Nanobody variants against a clostridial DUF86 domain-containing protein

The target was a DUF86 domain-containing protein from Clostridia.

Target sequence: MDDTFQVIQEKLVRMLEHINELKQLSSCTYEEYVHDIKLKYAIERLLQLIVDLALDINNMILAYLKRPPASDYFNSFIDLSEIGILDVDFAVKIAPASGLRNRLVHQYEKIDDKIVYNSVKMTIEDFSKYVDIISRYIGV

Starting nanobody, numbered sequentially along the chain: QLQLVESGGGLVQAGGSMRLSCAASGSVTDFVSGWHRQAPGKQRELVAAINEVFTLYDDSVKGRFTISRDNTKNTVYLQMNSLKVEDTAVYYCARLTYLGDNYTYWGQGTQVTVSS

Predicted structure:
């Protein structure tokens, strides 16, 4: 019982670390982002890591509550709203981040640099709120 | 560039029915389609949402409203039955995505007025 929440807490700490790293890099302009391949890869990797941590946490909570694993990454957020952990409005807002994560993982597919750059602010805002909500849920 | 156009609003008697439509032009992938409403003096609130794998309703409309989509027409519908005076609001269609120029796309809104 306590072991599951300890692992979730460790993942929340790591997510917050990645959010802070993303905040530091997000001061770049779009031109800097497009023309600095190291910056581009760092931002893309941080976006992927943040969403992946949330997906892991969602399914750990579902398993802790003895619910089936989510049918896909998108539904892992919706399932948390159905059990009352995430507000419905927030779950439908954040669940599309699974689509961003899937596009970043498929490296051979071109993704519009402007779309990725614009997602940085959304990711920081939504996943900072996610950390707060899950931290309160597990009692930290 | 995605544009959303609502249609189907108007005046209806309590207990009546109405269907709203939201046609999209342009494309955005990996999105949630939704209907929101804003009553006078209130904040805009989610009424219903749909994607390929789920549907979701606010408790106040469950059993009365049905959201559906027609992907061949790029259109989302809200069928509203057993309408009540408190359903009076401006109804907005929305699409939510991380893969667009904007994170929420809104239509212009359509007024639904339910008279007693």
């Amino acid at each position: 019982m306590d072991d599951t929440f300890q692992v979730i807490q460790e993942k929340l700490v790591r997510m917050l670390e990645h959010i802070n790293e993303l905040k530091q890099l997000s001061s770049c302009t779009y031109e800097e982002y497009v023309h600095d391949i190291k910056l581009k890869y760092a931002i893309e990797r941080l976006l992927q890591l943040i969403v992946d941590l949330a997906l892991d946490i969602n399914n750990m909570i579902l398993a802790y509550l003895k619910r089936p694993p989510a049918s896909d990454y998108f539904n892992s957020f919706i399932d948390l709203s159905e059990i009352g952990i995430l507000d419905v409005d927030f779950a439908v807002k954040i669940a599309p981040a699974s689509g961003l994560r899937n596009r970043l993982v498929h490296q051979y597919e071109k993704i519009d640099d402007k779309i990725v750059y614009n997602s940085v602010k959304m990711t920081i805002e939504d996943f900072s709120k996610y950390v707060d909500i899950i931290s309160r849920y597990i009692g930290v | 560039q995605l544009q959303l156009v609502e249609s189907g609003g108007g005046l209806v008697q309590a207990g009546g029915s109405m269907r709203l439509s939201c046609a999209a032009s342009g494309s955005v992938t990996d999105f949630v389609s939704g209907w929101h409403r804003q009553a006078p003096g209130k904040q805009r609130e989610l009424v219903a949402a749909i994607n390929e794998v789920f549907t979701l309703y606010d408790d106040s409309v469950k059993g009365r409203f049905t959201i559906s989509r027609d992907n061949t027409k790029n259109t989302v519908y809200l069928q509203m039955n057993s309408l009540k005076v408190e359903d009076t609001a401006v109804y907005y269609c929305a699409r939510l995505t991380y893969l667009g120029d904007n994170y929420t796309y809104w239509g212009q809104g359509t007024q639904v007025t339910v008279s007693s």

All structures and changes in binding described here were computed, not measured.

1. It would seem from the prediction that L56W, L96D, T97L and G100R together left affinity for the target much lower. In the starting nanobody, Leu56 of CDR2 lay against target Val88 and Leu96 of CDR3 against target Lys93, while Thr97 and Gly100 made only glancing contact. The variant could not be placed reliably, and no single substitution could be blamed. The starting sequence remained the working design.

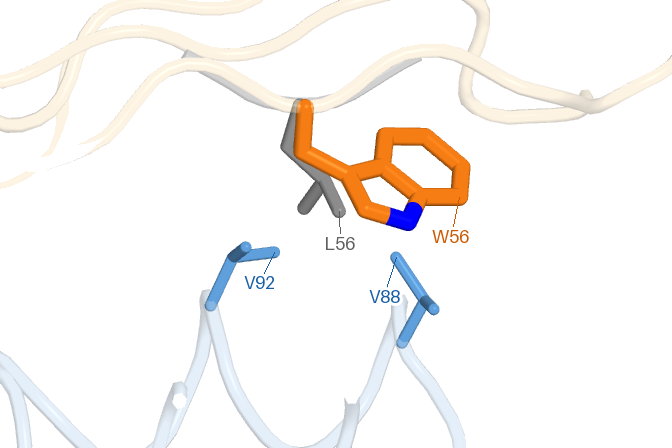
L56W laid onto the earlier design's pose near target Val88 and Val92, with the old side chain gray, the new one orange and target residues blue. Only one of the repeated predictions is pictured each time, with dashes for its possible hydrogen bonds; the description keeps to bonds found in a majority of the models.

2. Binding-wise, the L96E variant was predicted to be impaired. Glutamate might have paired with target Lys93, but no dependable pose emerged. Leucine may have suited the hydrocarbon stem of that lysine better than a carboxylate, which is costly to remove from water.

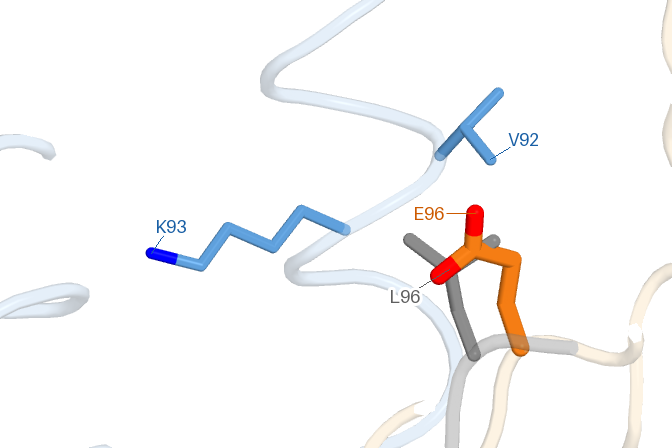
L96E with target Val92 and Lys93.

3. The Y98F variant, set against the working design, was a far weaker predicted binder. Tyr98 in CDR3 had nestled among target Pro96, Ala97, Leu100 and Met122 and hydrogen-bonded to target Asp126. The variant's contacts were uncertain, but phenylalanine lacks only the hydroxyl, which suggested that this hydrogen bond was an important anchor.

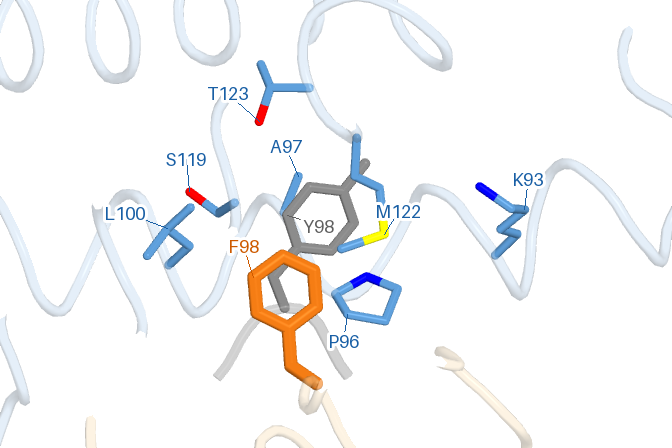
Y98F among target Pro96, Ala97, Leu100 and Met122.

4. In mutant L99V, computed target binding was diminished. The binder's Leu99, in CDR3, had rested against target Leu100, Arg103 and Ile115. The shorter valine perhaps could not span that patch, although there was no trustworthy pose to confirm this.

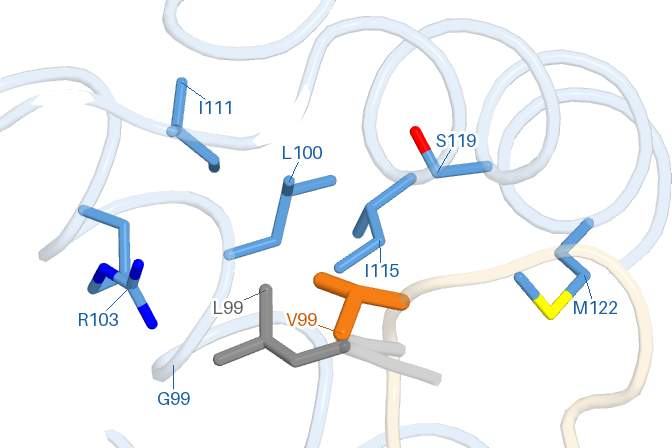
L99V laid onto the earlier design's pose, near target Leu100, Arg103 and Ile115.

5. According to the structural model, T97V greatly decreased binding to the target. Thr97 in CDR3 had only brushed target Pro96 and Met122, and the variant found no settled placement, so contacts did not explain the loss. Valine has nearly the same shape as threonine, leaving open a role for the hydroxyl in supporting the loop.

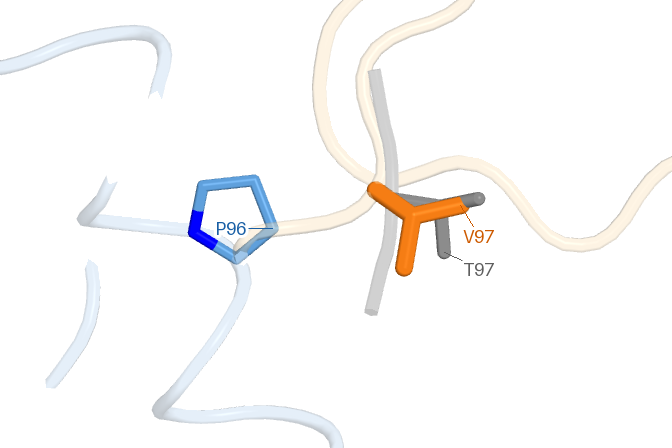
T97V laid onto the earlier design's pose, beside target Pro96.

6. It would seem that L96W left predicted affinity lower. Leucine's contact with target Lys93 gave way to an uncertain binding mode. Tryptophan offers ample nonpolar surface, but its rigid double ring may have been too bulky here.

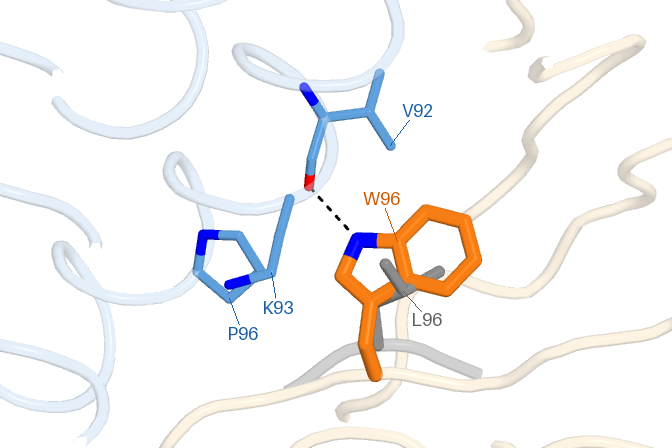
L96W with target Val92, Lys93 and Pro96.

7. Binding-wise, the L99F variant was modelled as impaired. No reliable pose showed whether phenylalanine kept leucine's contacts with target Leu100, Arg103 and Ile115. With both a smaller and a larger hydrophobic residue faring worse, this patch appeared to select for shape.

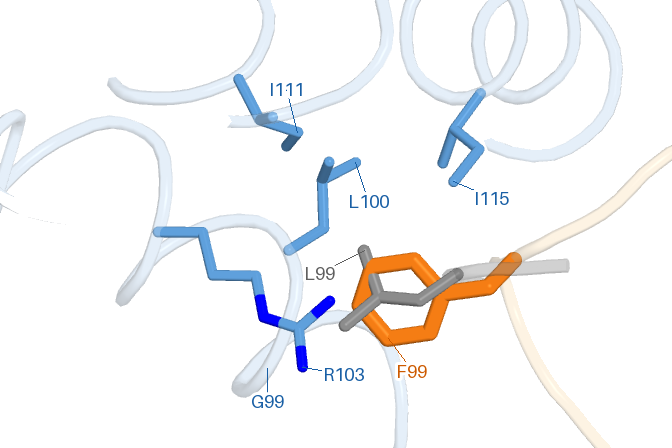
L99F with target Leu100, Arg103 and Ile115.

8. The variant carrying T55I, L56Y, T97S and Y103H, set against the working design, was a weaker predicted binder. Tyr103 in CDR3 had touched target Lys93 and Met122 and hydrogen-bonded to target Asp126. The other substitutions altered Leu56 beside target Val88, the lightly engaged Thr97, and Thr55 of CDR2, which had no lasting target contact. The complex was poorly defined and the effects could not be separated, so the working design was still the starting sequence.

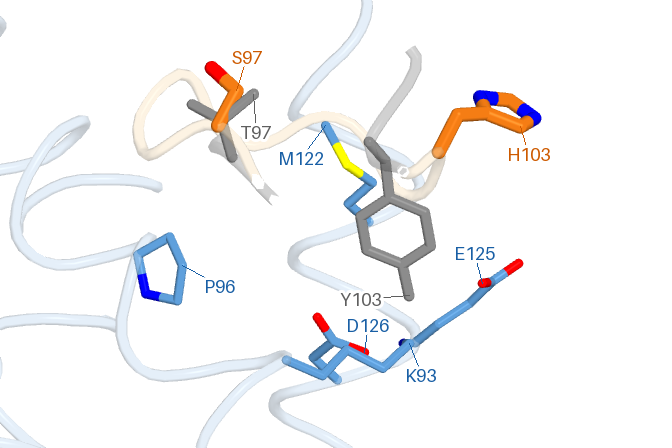
Y103H and T97S laid onto the earlier design's pose, near target Lys93, Pro96, Met122 and Asp126.

9. In mutant L56V, predicted target binding was greatly enhanced. Valine met target Val88 as leucine had, and the differences lay nearby. Framework Leu46 gained contact with target Asp89, and the binder's Ala49 reached target Val92 while its Phe54 lost that contact. The smaller side chain may have let this face of the nanobody settle more closely against the helix, a reading compatible with the losses in the variants containing L56W and L56Y. L56V entered the working design.

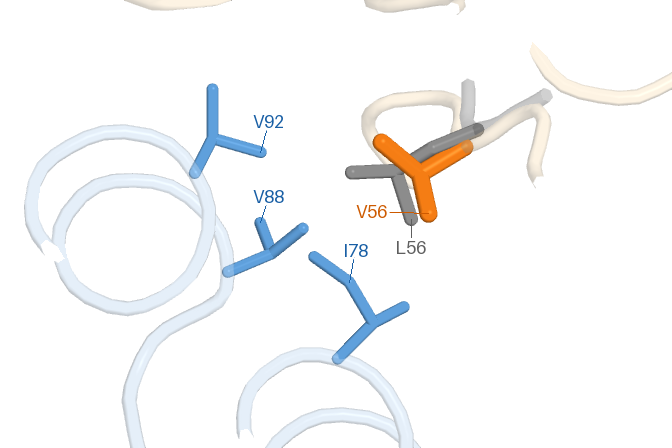
L56V with target Ile78, Val88 and Val92.

10. According to the structural model, V32A, V53N, Y98W and Y103S together sharply decreased binding. Val32 in CDR1 had contacted target Phe74, Val92 and Pro96, whereas Val53 in CDR2 only skimmed target Asp72 and Asn75. The new contacts could not be assigned. Trimming Val32 while replacing both tyrosines bonded to target Asp126 plausibly removed too much support, though no effect was isolated. The variant was set aside.

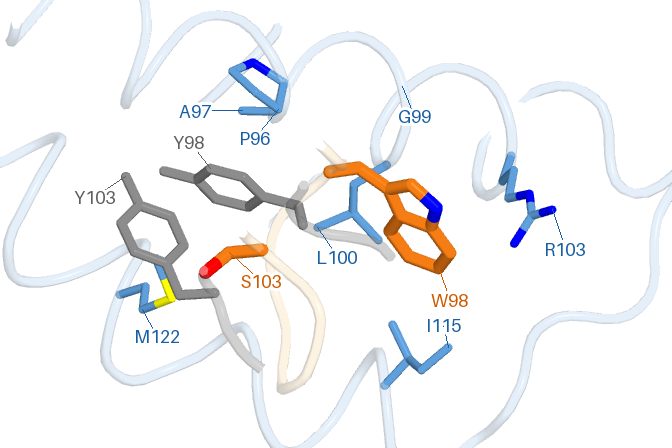
Y98W and Y103S with target Pro96, Ala97, Leu100 and Met122.

11. It would seem that V53N, L96Y, Y103S and T104E together left predicted affinity higher. Asn53 hydrogen-bonded to Asp72 in a target loop, which valine's side chain could not do. Tyr96 kept the contact with target Lys93 and extended to target Val92, and Glu104 in CDR3 reached that same lysine where threonine had made no steady contact. Ser103 still touched target Met122 but gave up tyrosine's packing with target Lys93 and its hydrogen bonds to that residue's backbone and to target Asp126. The binder's Leu46 and Ala49 also lost their packing against target Asp89 and Val92, respectively. The gains apparently outweighed the losses, although none could be credited alone. All four substitutions were carried forward.

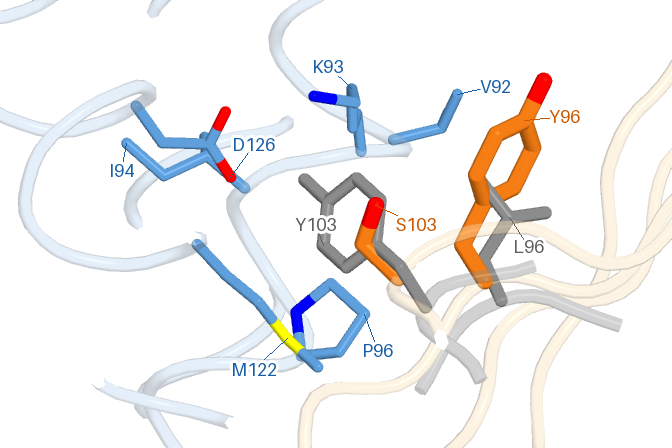
Y103S and L96Y with target Val92, Lys93, Met122 and Asp126.

12. Binding-wise, the S103H variant was predicted to be improved. Where serine had touched only target Met122, histidine also lay against target Lys93 and restored the hydrogen bond to target Asp126. Nearby, the binder's Tyr98 exchanged a contact with target Thr123 for one with target Ile94. A polar ring probably supplied the reach that serine lacked. His103 had also appeared in variant 8, but there it replaced tyrosine and came with other changes. S103H joined the working design.

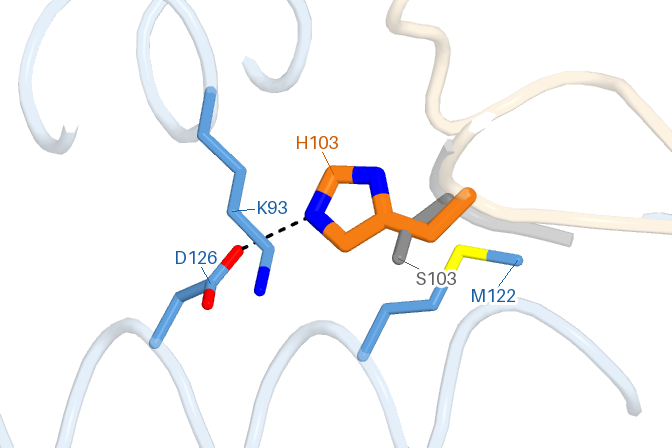
S103H with target Lys93, Met122 and Asp126.

13. The Y96E variant, set against the working design, was computed to be a weaker binder. Glutamate stayed in touch with target Lys93 but lost target Val92. The binder's Glu104 no longer lay against the lysine, and its Tyr98 shifted from target Ile94 back to Thr123. As with L96E, lost nonpolar surface was a likely cause, perhaps compounded here by neighboring glutamates competing for one positive charge. Tyr96 was retained.

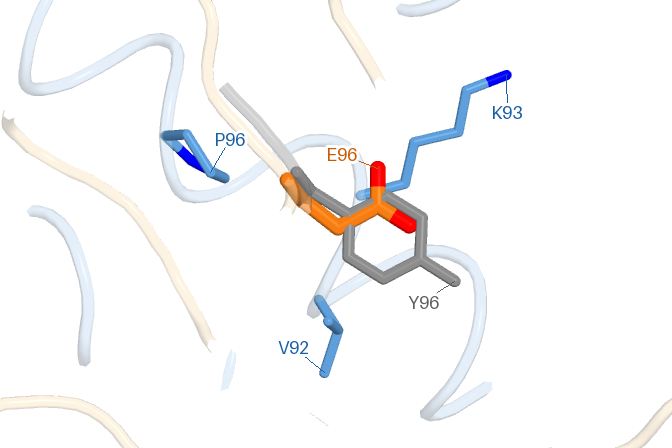
Y96E with target Val92, Lys93 and Pro96.

14. In mutant Y98M, modelled target binding was diminished. Methionine preserved contacts with target Pro96, Ala97, Leu100 and Met122 and added Thr123, but lost Ile94, Phe127 and the hydrogen bond to Asp126. Taken with Y98F, this implied that hydrophobic filling alone could not replace a ring bearing a hydroxyl. Tyr98 stayed.

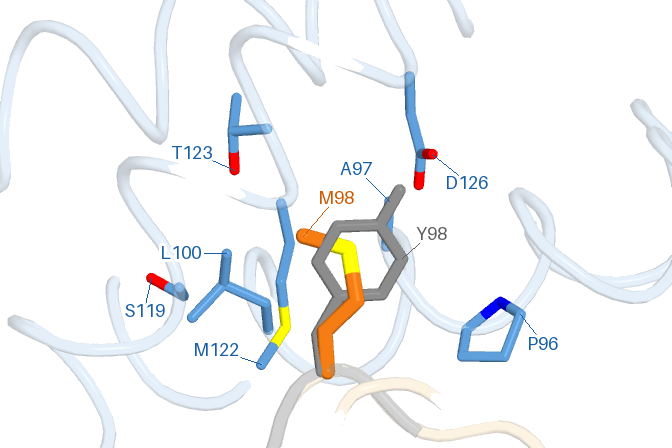
Y98M with target Pro96, Leu100, Met122, Thr123 and Asp126.

15. According to the structural model, T97N, Y98R, D101T and E104D together greatly decreased binding. These CDR3 substitutions removed Tyr98, shortened the residue that formed a salt bridge with target Lys93, and altered the marginal contacts of Thr97 and of Asp101, which grazed target Lys114 and Asn118. No convincing pose resulted. A charged arginine in tyrosine's largely nonpolar site was a plausible cause, but position 97 had also proved sensitive. None was kept.

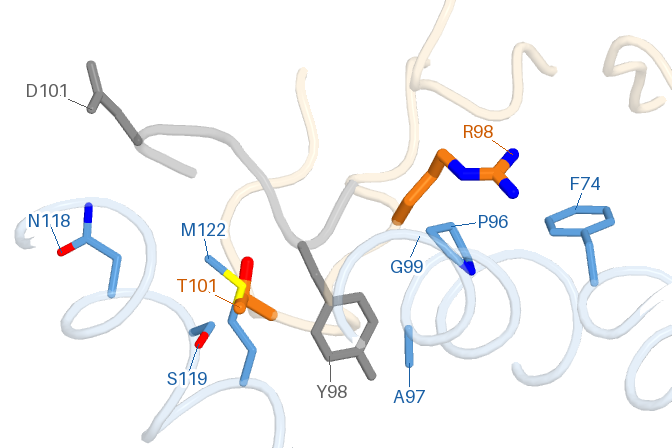
Y98R and D101T laid onto the earlier design's pose, near target Pro96, Ala97, Asn118 and Met122.

The best design overall was variant 12, which differed from the start by V53N, L56V, L96Y, Y103H and T104E. It was predicted to bind far better than the starting nanobody, with a confidently modelled interface.

Final sequence: QLQLVESGGGLVQAGGSMRLSCAASGSVTDFVSGWHRQAPGKQRELVAAINENFTVYDDSVKGRFTISRDNTKNTVYLQMNSLKVEDTAVYYCARYTYLGDNHEYWGQGTQVTVSS

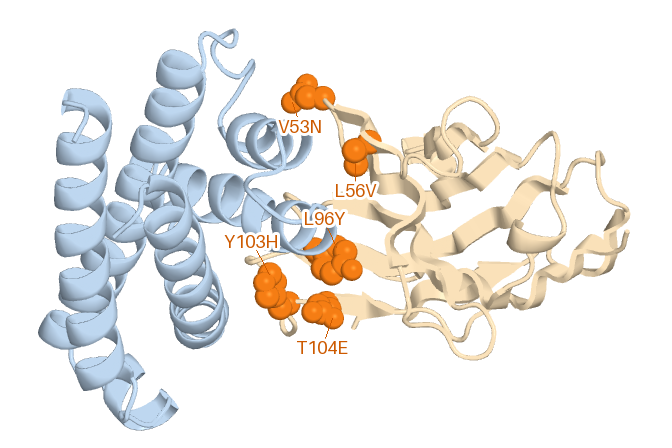
The whole final complex, with the target pale blue, the binder pale orange and side chains that differ from the start as orange spheres.

On this mostly helical site, the predictions favored a CDR3 that combined nonpolar packing with hydrogen bonds to target Asp126. Tyrosine at binder position 98 supplied both, as did a polar ring at 103, where histidine outranked serine. Leucine at 99 suited the patch formed by target Leu100, Arg103 and Ile115. Tyr96 over target Val92 and Lys93, Glu104 paired with that lysine, and Asn53 bonded to target Asp72 were favored as a group.

Outside CDR3, the clearest predicted preference was for a compact valine at 56, beside target Val88. The binder's Val32, Leu46, Ala49 and Phe54 completed the nonpolar cover over target Phe74, Ile78, Val88, Val92 and Pro96, while its Thr29 and Asp30 made polar contacts with target Arg103, though none of these was varied alone. The predictions argued against glutamate or tryptophan at 96, valine in place of Thr97, loss of the tyrosine at 98, and valine or phenylalanine at 99. Large aromatics at 56 also looked unpromising, but were seen only alongside other substitutions.